How does a protein grip a surface where greasy side chains lie right beside charged ones? Covering hydrocarbon is usually rewarding, but covering a charge strips away its water, and something has to pay for that. This site posed the problem across strands, loops and helices of a DUF2007 domain-containing protein from Roseibacillus, and the binder was a nanobody. Every structure and outcome here came from computer prediction, and none was measured at the bench.

The target sequence was: MKELFRHHDHAKVGLLESILTEAGIEIFLRNRNLTMSGLSEIPIPEFYPAICVVNEEDEERALQIVSTFLEDEKRPLGEDWTCPSCKESVPDSMSECWNCQTAAEPVG

The starting nanobody was: QVQLVESGGGSVQAGGSLRLSCVASGDISYILLMGWFRQAPGKEREGVAALSTYSGSTYYADSVKGRFTVSLDNAKNTVYLQMNSLKPEDTALYYCAASEFYLPGSLKPSLWDYWGQGTQVTVSA

The two are predicted to dock like this:
């Protein structure tokens, strides 16, 4: 069992736990009890919540999933996009047009 | 916030050695990773070495394994890169970087939070 991700932000670690579990990756969360007690907010790294990957064959895929999540977080909140089909203004948070369900074009 | 200042770059002949230093200052209590990246002209920035400030674990790009050593002096908040057996291919602008999360073996530049200005290393044939 190998430690994959450690961060003082317990909400982020919990979200990544959910994402990894949904992808079918077996994980173990260290310091879950400290997170529930609030001790993980102390700036001592040993108390931070940490995700461990149970199966070694999942390590590379799990790393890619976490990396993609972290890269997406760093992307600035985008501007509204224009639907290529119906020309409506669509909020950045939507991956499909609210008016016609056309998917957002890749930014390229 | 977090500031990173590199030093120790210079010119050296192939087979020589250099030691880079990076001093971290500011709000560094949450830093879990420190490392070194490099960028040669016309190439993408690539990871060289990383060190967990928490566990002391180190990670190296295959191209530098056995030649480069990353180390940390916690008392000085300084990470070092000892570069031995230098090759012309090591010529690049070397950057110090830091991150508030731990992610093993990740040398992908887009994941790292804080960056220095860089120090030039030039290796002549």
């Amino acid at each position: 069992m190998k430690e994959l991700f450690r961060h003082h932000d317990h909400a982020k670690v919990g979200l990544l736990e959910s994402i990894l579990t949904e992808a079918g990756i077996e994980i173990f969360l260290r310091n879950r009890n400290l997170t529930m007690s609030g001790l993980s907010e102390i700036p001592i790294p040993e108390f931070y919540p940490a995700i461990c990957v149970v199966n070694e064959e999942d390590e590379e895929r799990a790393l890619q999933i976490v990396s993609t999540f972290l890269e997406d977080e760093k992307r600035p909140l985008g501007e509204d996009w224009t639907c290529p089909s119906c020309k409506e203004s669509v909020p950045d948070s939507m991956s499909e047009c609210w008016n016609c369900q056309t998917a957002a074009e890749p930014v390229g | 916030q977090v500031q990173l200042v590199e030093s120790g770059g210079g010119s050296v002949q192939a087979g020589g050695s250099l030691r880079l230093s990076c001093v971290a200052s500011g709000d560094i209590s949450y830093i879990l990773l420190m490392g070194w990246f490099r960028q040669a002209p016309g190439k993408e920035r690539e990871g060289v070495a990383a060190l967990s400030t928490y566990s002391g674990s180190t990670y190296y790009a295959d191209s530098v394994k056995g030649r480069f050593t990353v180390s940390l002096d916690n008392a000085k908040n300084t990470v070092y890169l000892q570069m031995n057996s230098l090759k012309p291919e090591d010529t690049a602008l070397y950057y110090c970087a830091a991150s508030e999360f731990y992610l093993p073996g990740s040398l992908k530049p887009s994941l790292w939070d804080y960056w220095g200005q860089g120090t030039q290393v030039t290796v002549s044939a």

Residues are numbered sequentially along each chain, without an antibody numbering scheme. At the start, the nanobody's CDR1 and CDR2 loops lay around the target's Pro45 and Tyr48, while CDR3 reached from the first strand to the helix carrying Leu63 through Lys74. Each design was made from the best so far, which I call the parent.

We begin in CDR3, with methionine in place of Phe101, phenylalanine in place of Tyr102 and isoleucine in place of Leu103. This design's predicted engagement with the target faded. In the parent, these residues had covered, respectively, the target's Phe5, His7 and Leu70; its Glu3; and its Leu4, Leu63 and Val66. The substitutions looked conservative, yet they yielded no reliable bound structure, and none could be blamed individually.

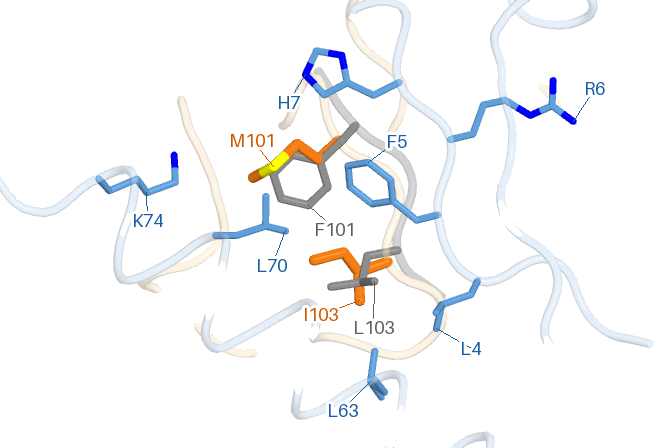
Methionine 101 and isoleucine 103, laid onto the parent's pose near the target's Phe5, His7 and Leu63, with old side chains gray, new ones orange and target residues blue. In every panel, a dashed line is a polar contact in that particular model; the description keeps to bonds found in a majority of the models.

The next design had leucine in place of Tyr102, valine in place of Leu103 and glutamine in place of Ser110. Relative to the parent, it was predicted to bind worse. Again the docking was uncertain. An aromatic ring was gone, the side chain facing the target's Leu63 was shorter, and the serine that had hydrogen-bonded to its Glu71 was replaced, so any of these might have mattered.

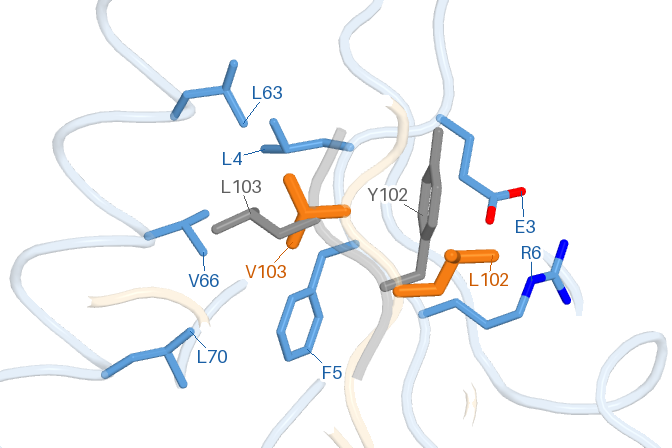
Leucine 102 and valine 103 with the target's Glu3, Leu4, Leu63 and Val66.

Then came valine in place of Tyr54, aspartate in place of Phe101 and asparagine in place of Ser106. Here predicted binding improved greatly. Asp101 still touched the target's Phe5 and Leu70, but it also hydrogen-bonded to His7 and formed salt bridges with Lys12 and Lys74, despite the like charge of Glu73 nearby. Val54, in CDR2, stayed against the target's Pro45 and Glu46 but gave up tyrosine's contact with Arg6, and position 106 had no lasting contact either way. The new charge pairing was an attractive explanation, although this design alone could not apportion credit. All three substitutions were carried forward.

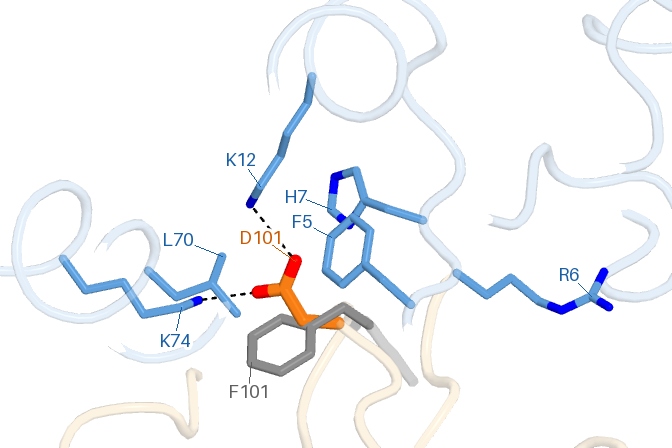
Aspartate in place of Phe101, among the target's Phe5, His7, Lys12, Leu70 and Lys74.

With valine in place of Asp101, the bottom line was much poorer predicted binding. No trustworthy pose emerged. Valine could neither accept a hydrogen bond from the target's His7 nor pair with its lysines, which suggested that the aspartate's polar contacts mattered.

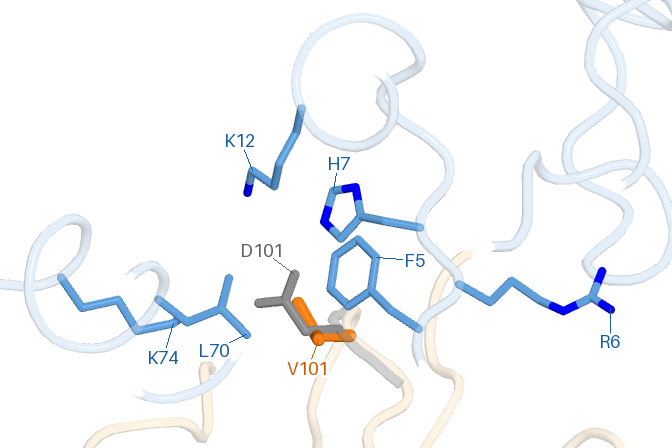
Valine in place of Asp101, with the target's His7, Lys12 and Lys74.

With lysine in place of Asp101, modelled engagement fell away sharply. This design also lacked a dependable pose. A positive charge might have paired with the target's Glu73, but repulsion from Lys12 and Lys74 presumably counted for more.

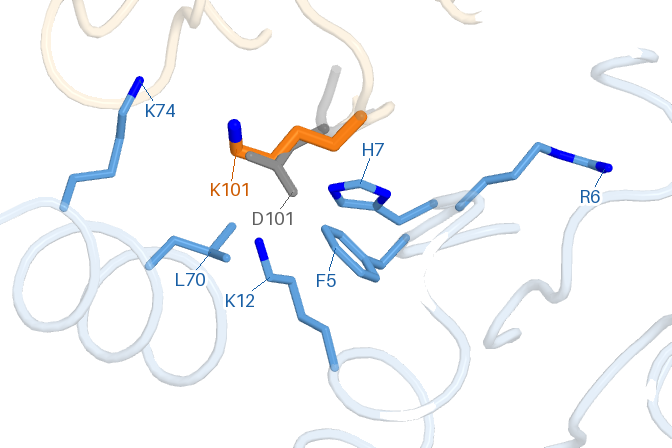
Lysine in place of Asp101, with the target's His7, Lys12 and Lys74.

Relative to the parent, a design with glutamine in place of Tyr102 was expected to bind worse. The backbone hydrogen bond to the target's Arg6 survived, but the packing against Glu3 and Arg6 disappeared, and a new hydrogen bond from the nanobody's Glu100 to the target's His8 did not make up for it. Charged side chains have hydrocarbon stems, and a flat ring apparently covered these better than glutamine did.

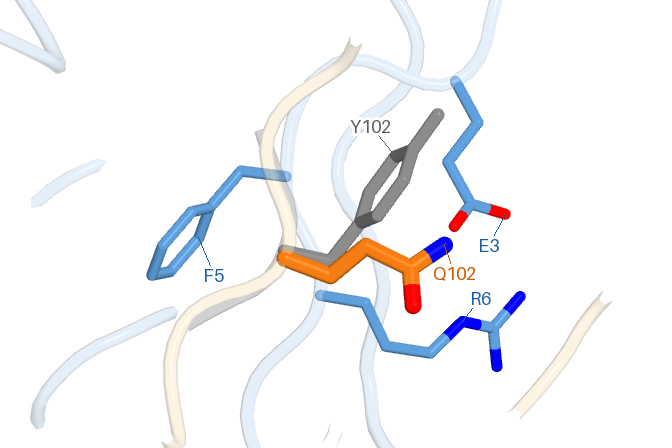
Glutamine in place of Tyr102, beside the target's Glu3, Phe5 and Arg6.

Another design combined tyrosine in place of Ser29 and asparagine in place of Tyr30, both in CDR1, with valine in place of Leu111 in CDR3. Predicted binding suffered. Position 29 kept its contacts, while Asn30 traded packing on the target's Tyr48 for a hydrogen bond. Val111 gained a backbone hydrogen bond to the target's Lys74 but no longer reached Ser67, and the nanobody's Leu103 shifted from Phe5 and Leu70 toward Ser67. Lost packing may have outweighed the new bonds, though no single substitution was isolated.

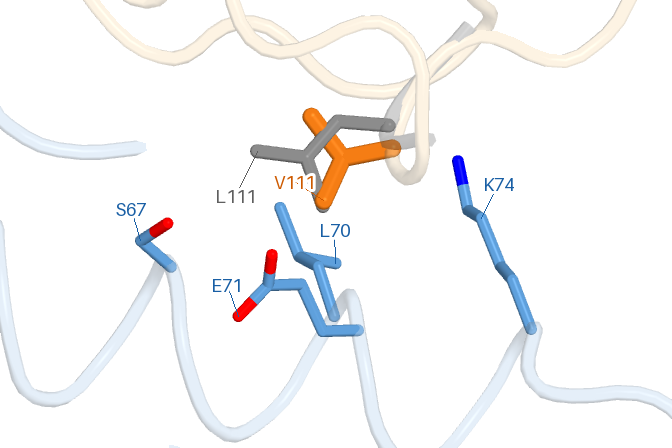
Valine in place of Leu111, near the target's Ser67, Leu70, Glu71 and Lys74.

For glutamate in place of Asp101, the verdict was far poorer predicted binding. The charge was the same, and the salt bridges to the target's Lys12 and Lys74 remained. But the side chain lost its hydrogen bond to His7 and its contact with Leu70, and the neighboring nanobody residue, Glu100, lost its backbone hydrogen bond to His7. One extra methylene seemed enough to disturb the fit, so this position apparently depended on length as well as charge.

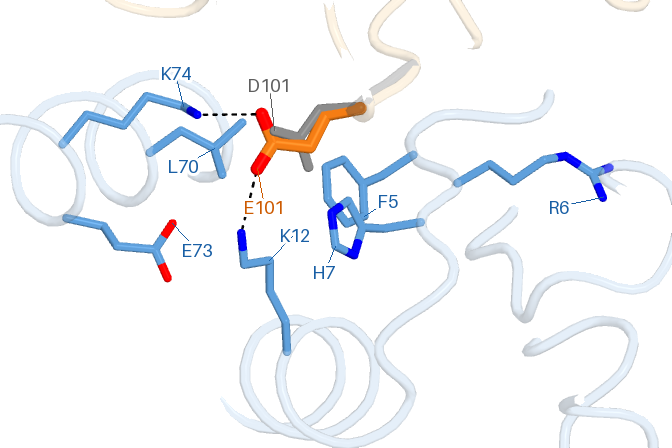
Glutamate in place of Asp101, with the old binder laid onto the new pose, among the target's His7, Lys12, Glu73 and Lys74.

With asparagine in place of Asp113, also in CDR3, expected engagement weakened greatly. The aspartate had formed a salt bridge with the target's Lys74, which the amide only grazed, and the nanobody's Tyr102 also lost touch with the target's Glu3. Since the two side chains are nearly the same shape, charge was the likely difference.

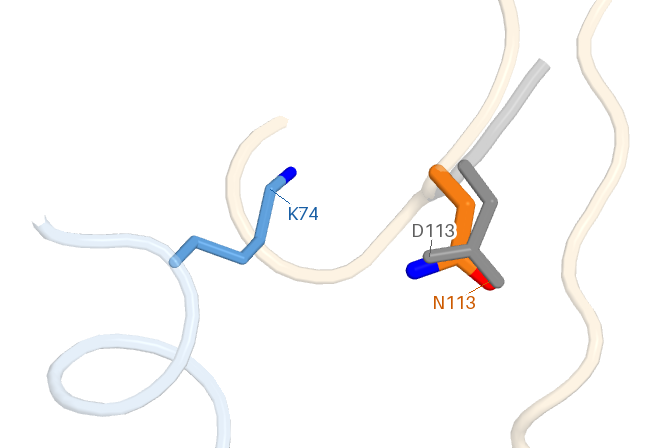
Asparagine in place of Asp113, with the target's Lys74.

Back in CDR1, a design with valine in place of Leu32 was predicted to bind less well than the parent. Leucine had spanned the target's Arg6, Pro45 and Tyr48, whereas the shorter valine reached only Tyr48, and CDR3 lost some packing too. The nanobody's framework Gln39 picked up contacts with the target's Ser89 and Trp98, outside the site, without rescuing the design. Leucine's reach seemed to matter.

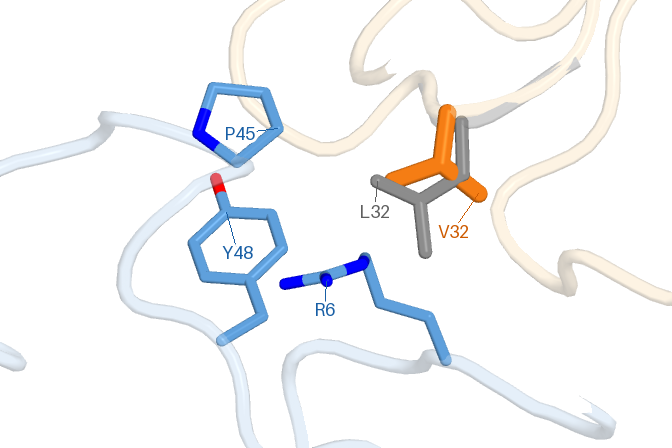
Valine in place of Leu32, with the old binder laid onto the new pose, near the target's Arg6, Pro45 and Tyr48.

Next were glycine in place of Leu32, tryptophan in place of Tyr102 and glutamate in place of Leu103. Predicted binding suffered badly. There was no reliable complex to inspect. Glycine removed a packing side chain, tryptophan added bulk, and glutamate brought a charge to where leucine had met the target's Phe5, Leu63, Val66 and Leu70. Each was a plausible liability, but their effects could not be separated.

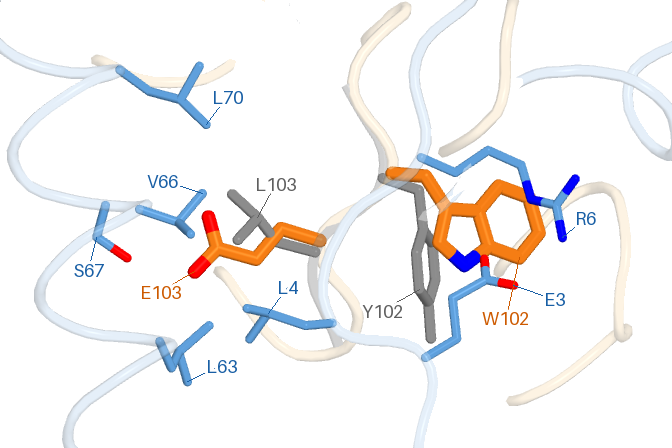
Tryptophan 102 and glutamate 103, laid onto the parent's pose near the target's Glu3, Arg6, Leu63, Val66 and Leu70.

For alanine in place of Pro104, in CDR3, the result was improved predicted binding. Proline had rested on the target's Lys2 and Leu4, but it has no backbone NH to donate. Alanine has one, and although it lost Lys2, it formed a backbone-to-backbone hydrogen bond with Leu4. The nanobody's Tyr102 and Leu103 also settled onto Leu4. I infer that the loop paired better with the target's strand, outweighing losses such as the hydrogen bond from the nanobody's Ser29 to the target's Tyr48. This design became the parent.

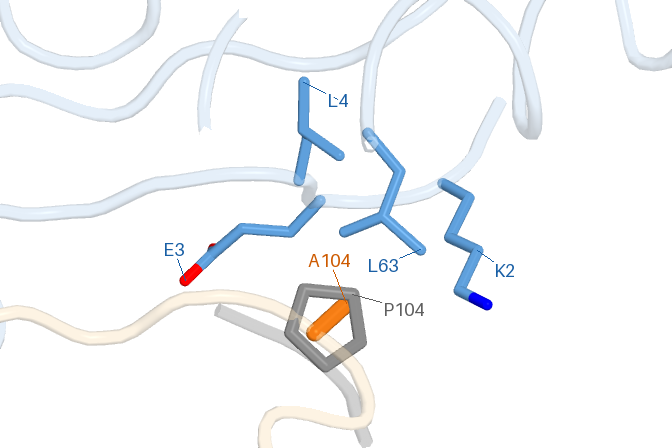
Alanine in place of Pro104, beside the target's Lys2, Glu3, Leu4 and Leu63.

With histidine in place of Lys108, further along CDR3, computed engagement held about steady, and the parent was retained. The salt bridge to the target's Glu71 vanished, and histidine found no lasting partner. A salt bridge open to water can be worth little, which may have been the case here.

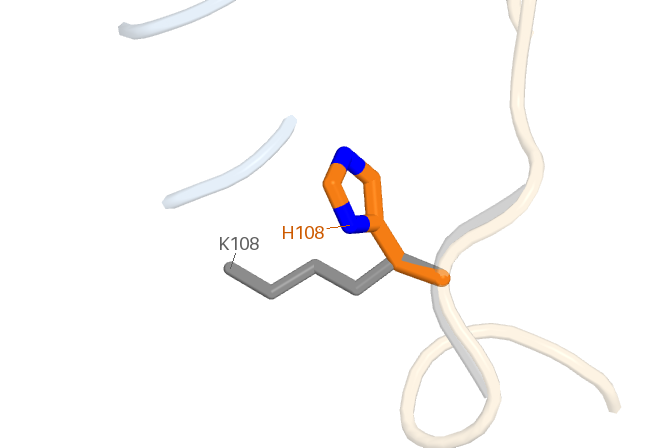
Histidine in place of Lys108, with the old binder laid onto the new pose and no target residue close enough to be drawn.

Relative to the parent, a design with isoleucine in place of Ala104 was predicted to bind better. It kept the backbone hydrogen bond and packing at the target's Leu4 while recovering the contact with Lys2, and the nanobody's Ser29 regained its bond to the target's Tyr48. Isoleucine seemed to combine proline's reach with alanine's free NH, and its branched side chain suits strand geometry. It was carried forward.

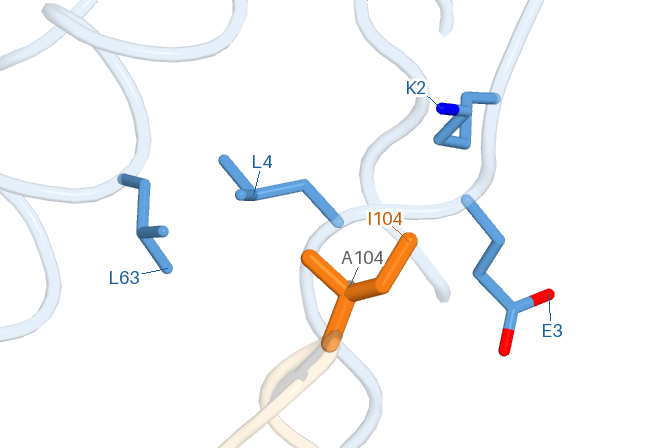
Isoleucine in place of Ala104, beside the target's Lys2, Glu3, Leu4 and Leu63.

As for alanine in place of Leu111, modelled binding declined. Leucine had lain along the target's helix on Ser67, Leu70 and Glu71. Alanine lost all that packing and made only a backbone hydrogen bond to Lys74. The nanobody's Ser110 gained contact with the target's Glu71, but a larger hydrophobic side chain still appeared preferable, consistent with the earlier design containing Val111.

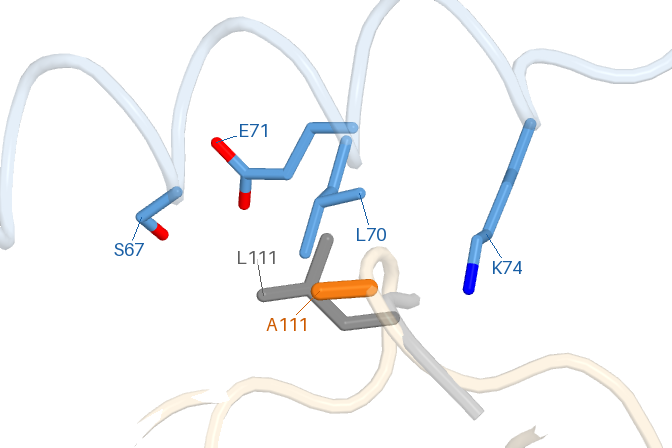
Alanine in place of Leu111, near the target's Ser67, Leu70, Glu71 and Lys74.

For arginine in place of Tyr30, the upshot was essentially unchanged predicted binding, so tyrosine stayed. Arginine kept the packing on the target's His8 and added a hydrogen bond to it, but left Tyr48, while the nanobody's Ser29 lost touch with the target's Pro43 and Tyr48. The gains and losses may simply have cancelled.

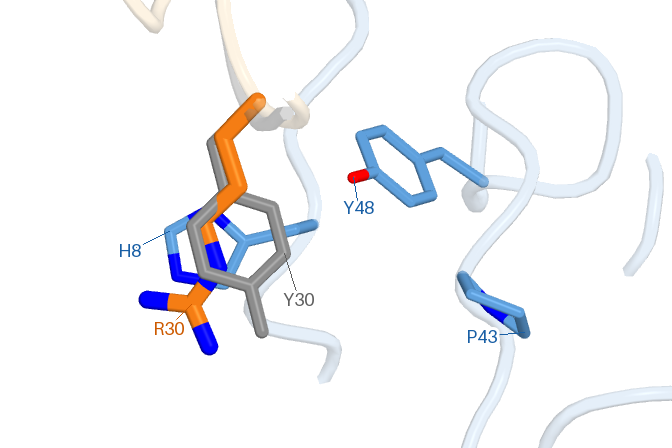
Arginine in place of Tyr30, with the target's His8, Pro43 and Tyr48.

With arginine in place of Leu32, predicted engagement dropped steeply. No convincing pose was found. A long, positive side chain presumably fitted poorly where leucine had nestled against the target's Pro45, Tyr48 and similarly positive Arg6.

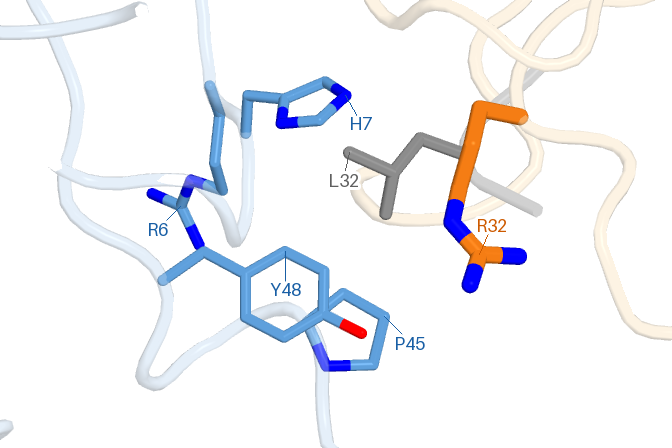
Arginine in place of Leu32, with the target's Arg6, His7, Pro45 and Tyr48.

The best design overall was therefore the one carrying Val54, Asp101, Ile104 and Asn106. It had a confidently modelled interface and was predicted to bind far better than the starting nanobody.

Its sequence was: QVQLVESGGGSVQAGGSLRLSCVASGDISYILLMGWFRQAPGKEREGVAALSTVSGSTYYADSVKGRFTVSLDNAKNTVYLQMNSLKPEDTALYYCAASEDYLIGNLKPSLWDYWGQGTQVTVSA

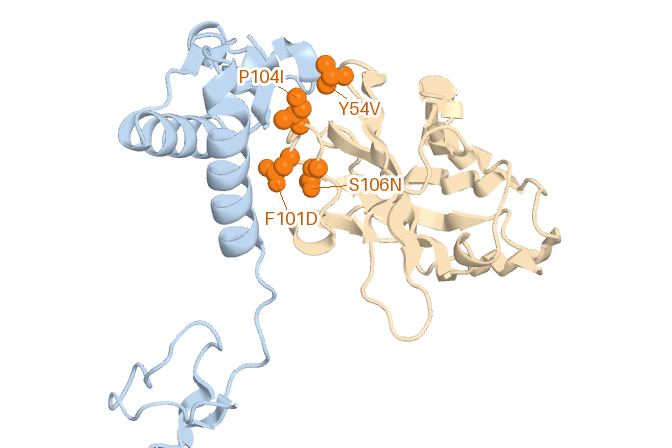
The final complex, with the target pale blue, the binder pale orange and side chains that differ from the start shown as orange spheres.

So what did this target want? The predictions favored negative charge at its lysines: aspartate specifically at binder position 101, meeting His7, Lys12 and Lys74, and aspartate at 113, also meeting Lys74. Along the target's first strand, they favored tyrosine at binder position 102 and a hydrophobic residue with a free backbone NH at 104, with isoleucine the best tried. They favored leucine at 32, against the target's Arg6, Pro45 and Tyr48, and at 111, against its helix. Leucine at 103 occupied the hydrophobic patch, although it was never changed alone. Binder positions 30 and 108 each tolerated an alternative, and the separate worth of Val54 and Asn106 remained unknown.

The predictions argued against lengthening, neutralizing or reversing the acid at 101, removing the charge at 113, putting glutamine at 102 or proline at 104, shortening the leucines at 32 and 111, and bringing a positive charge to 32.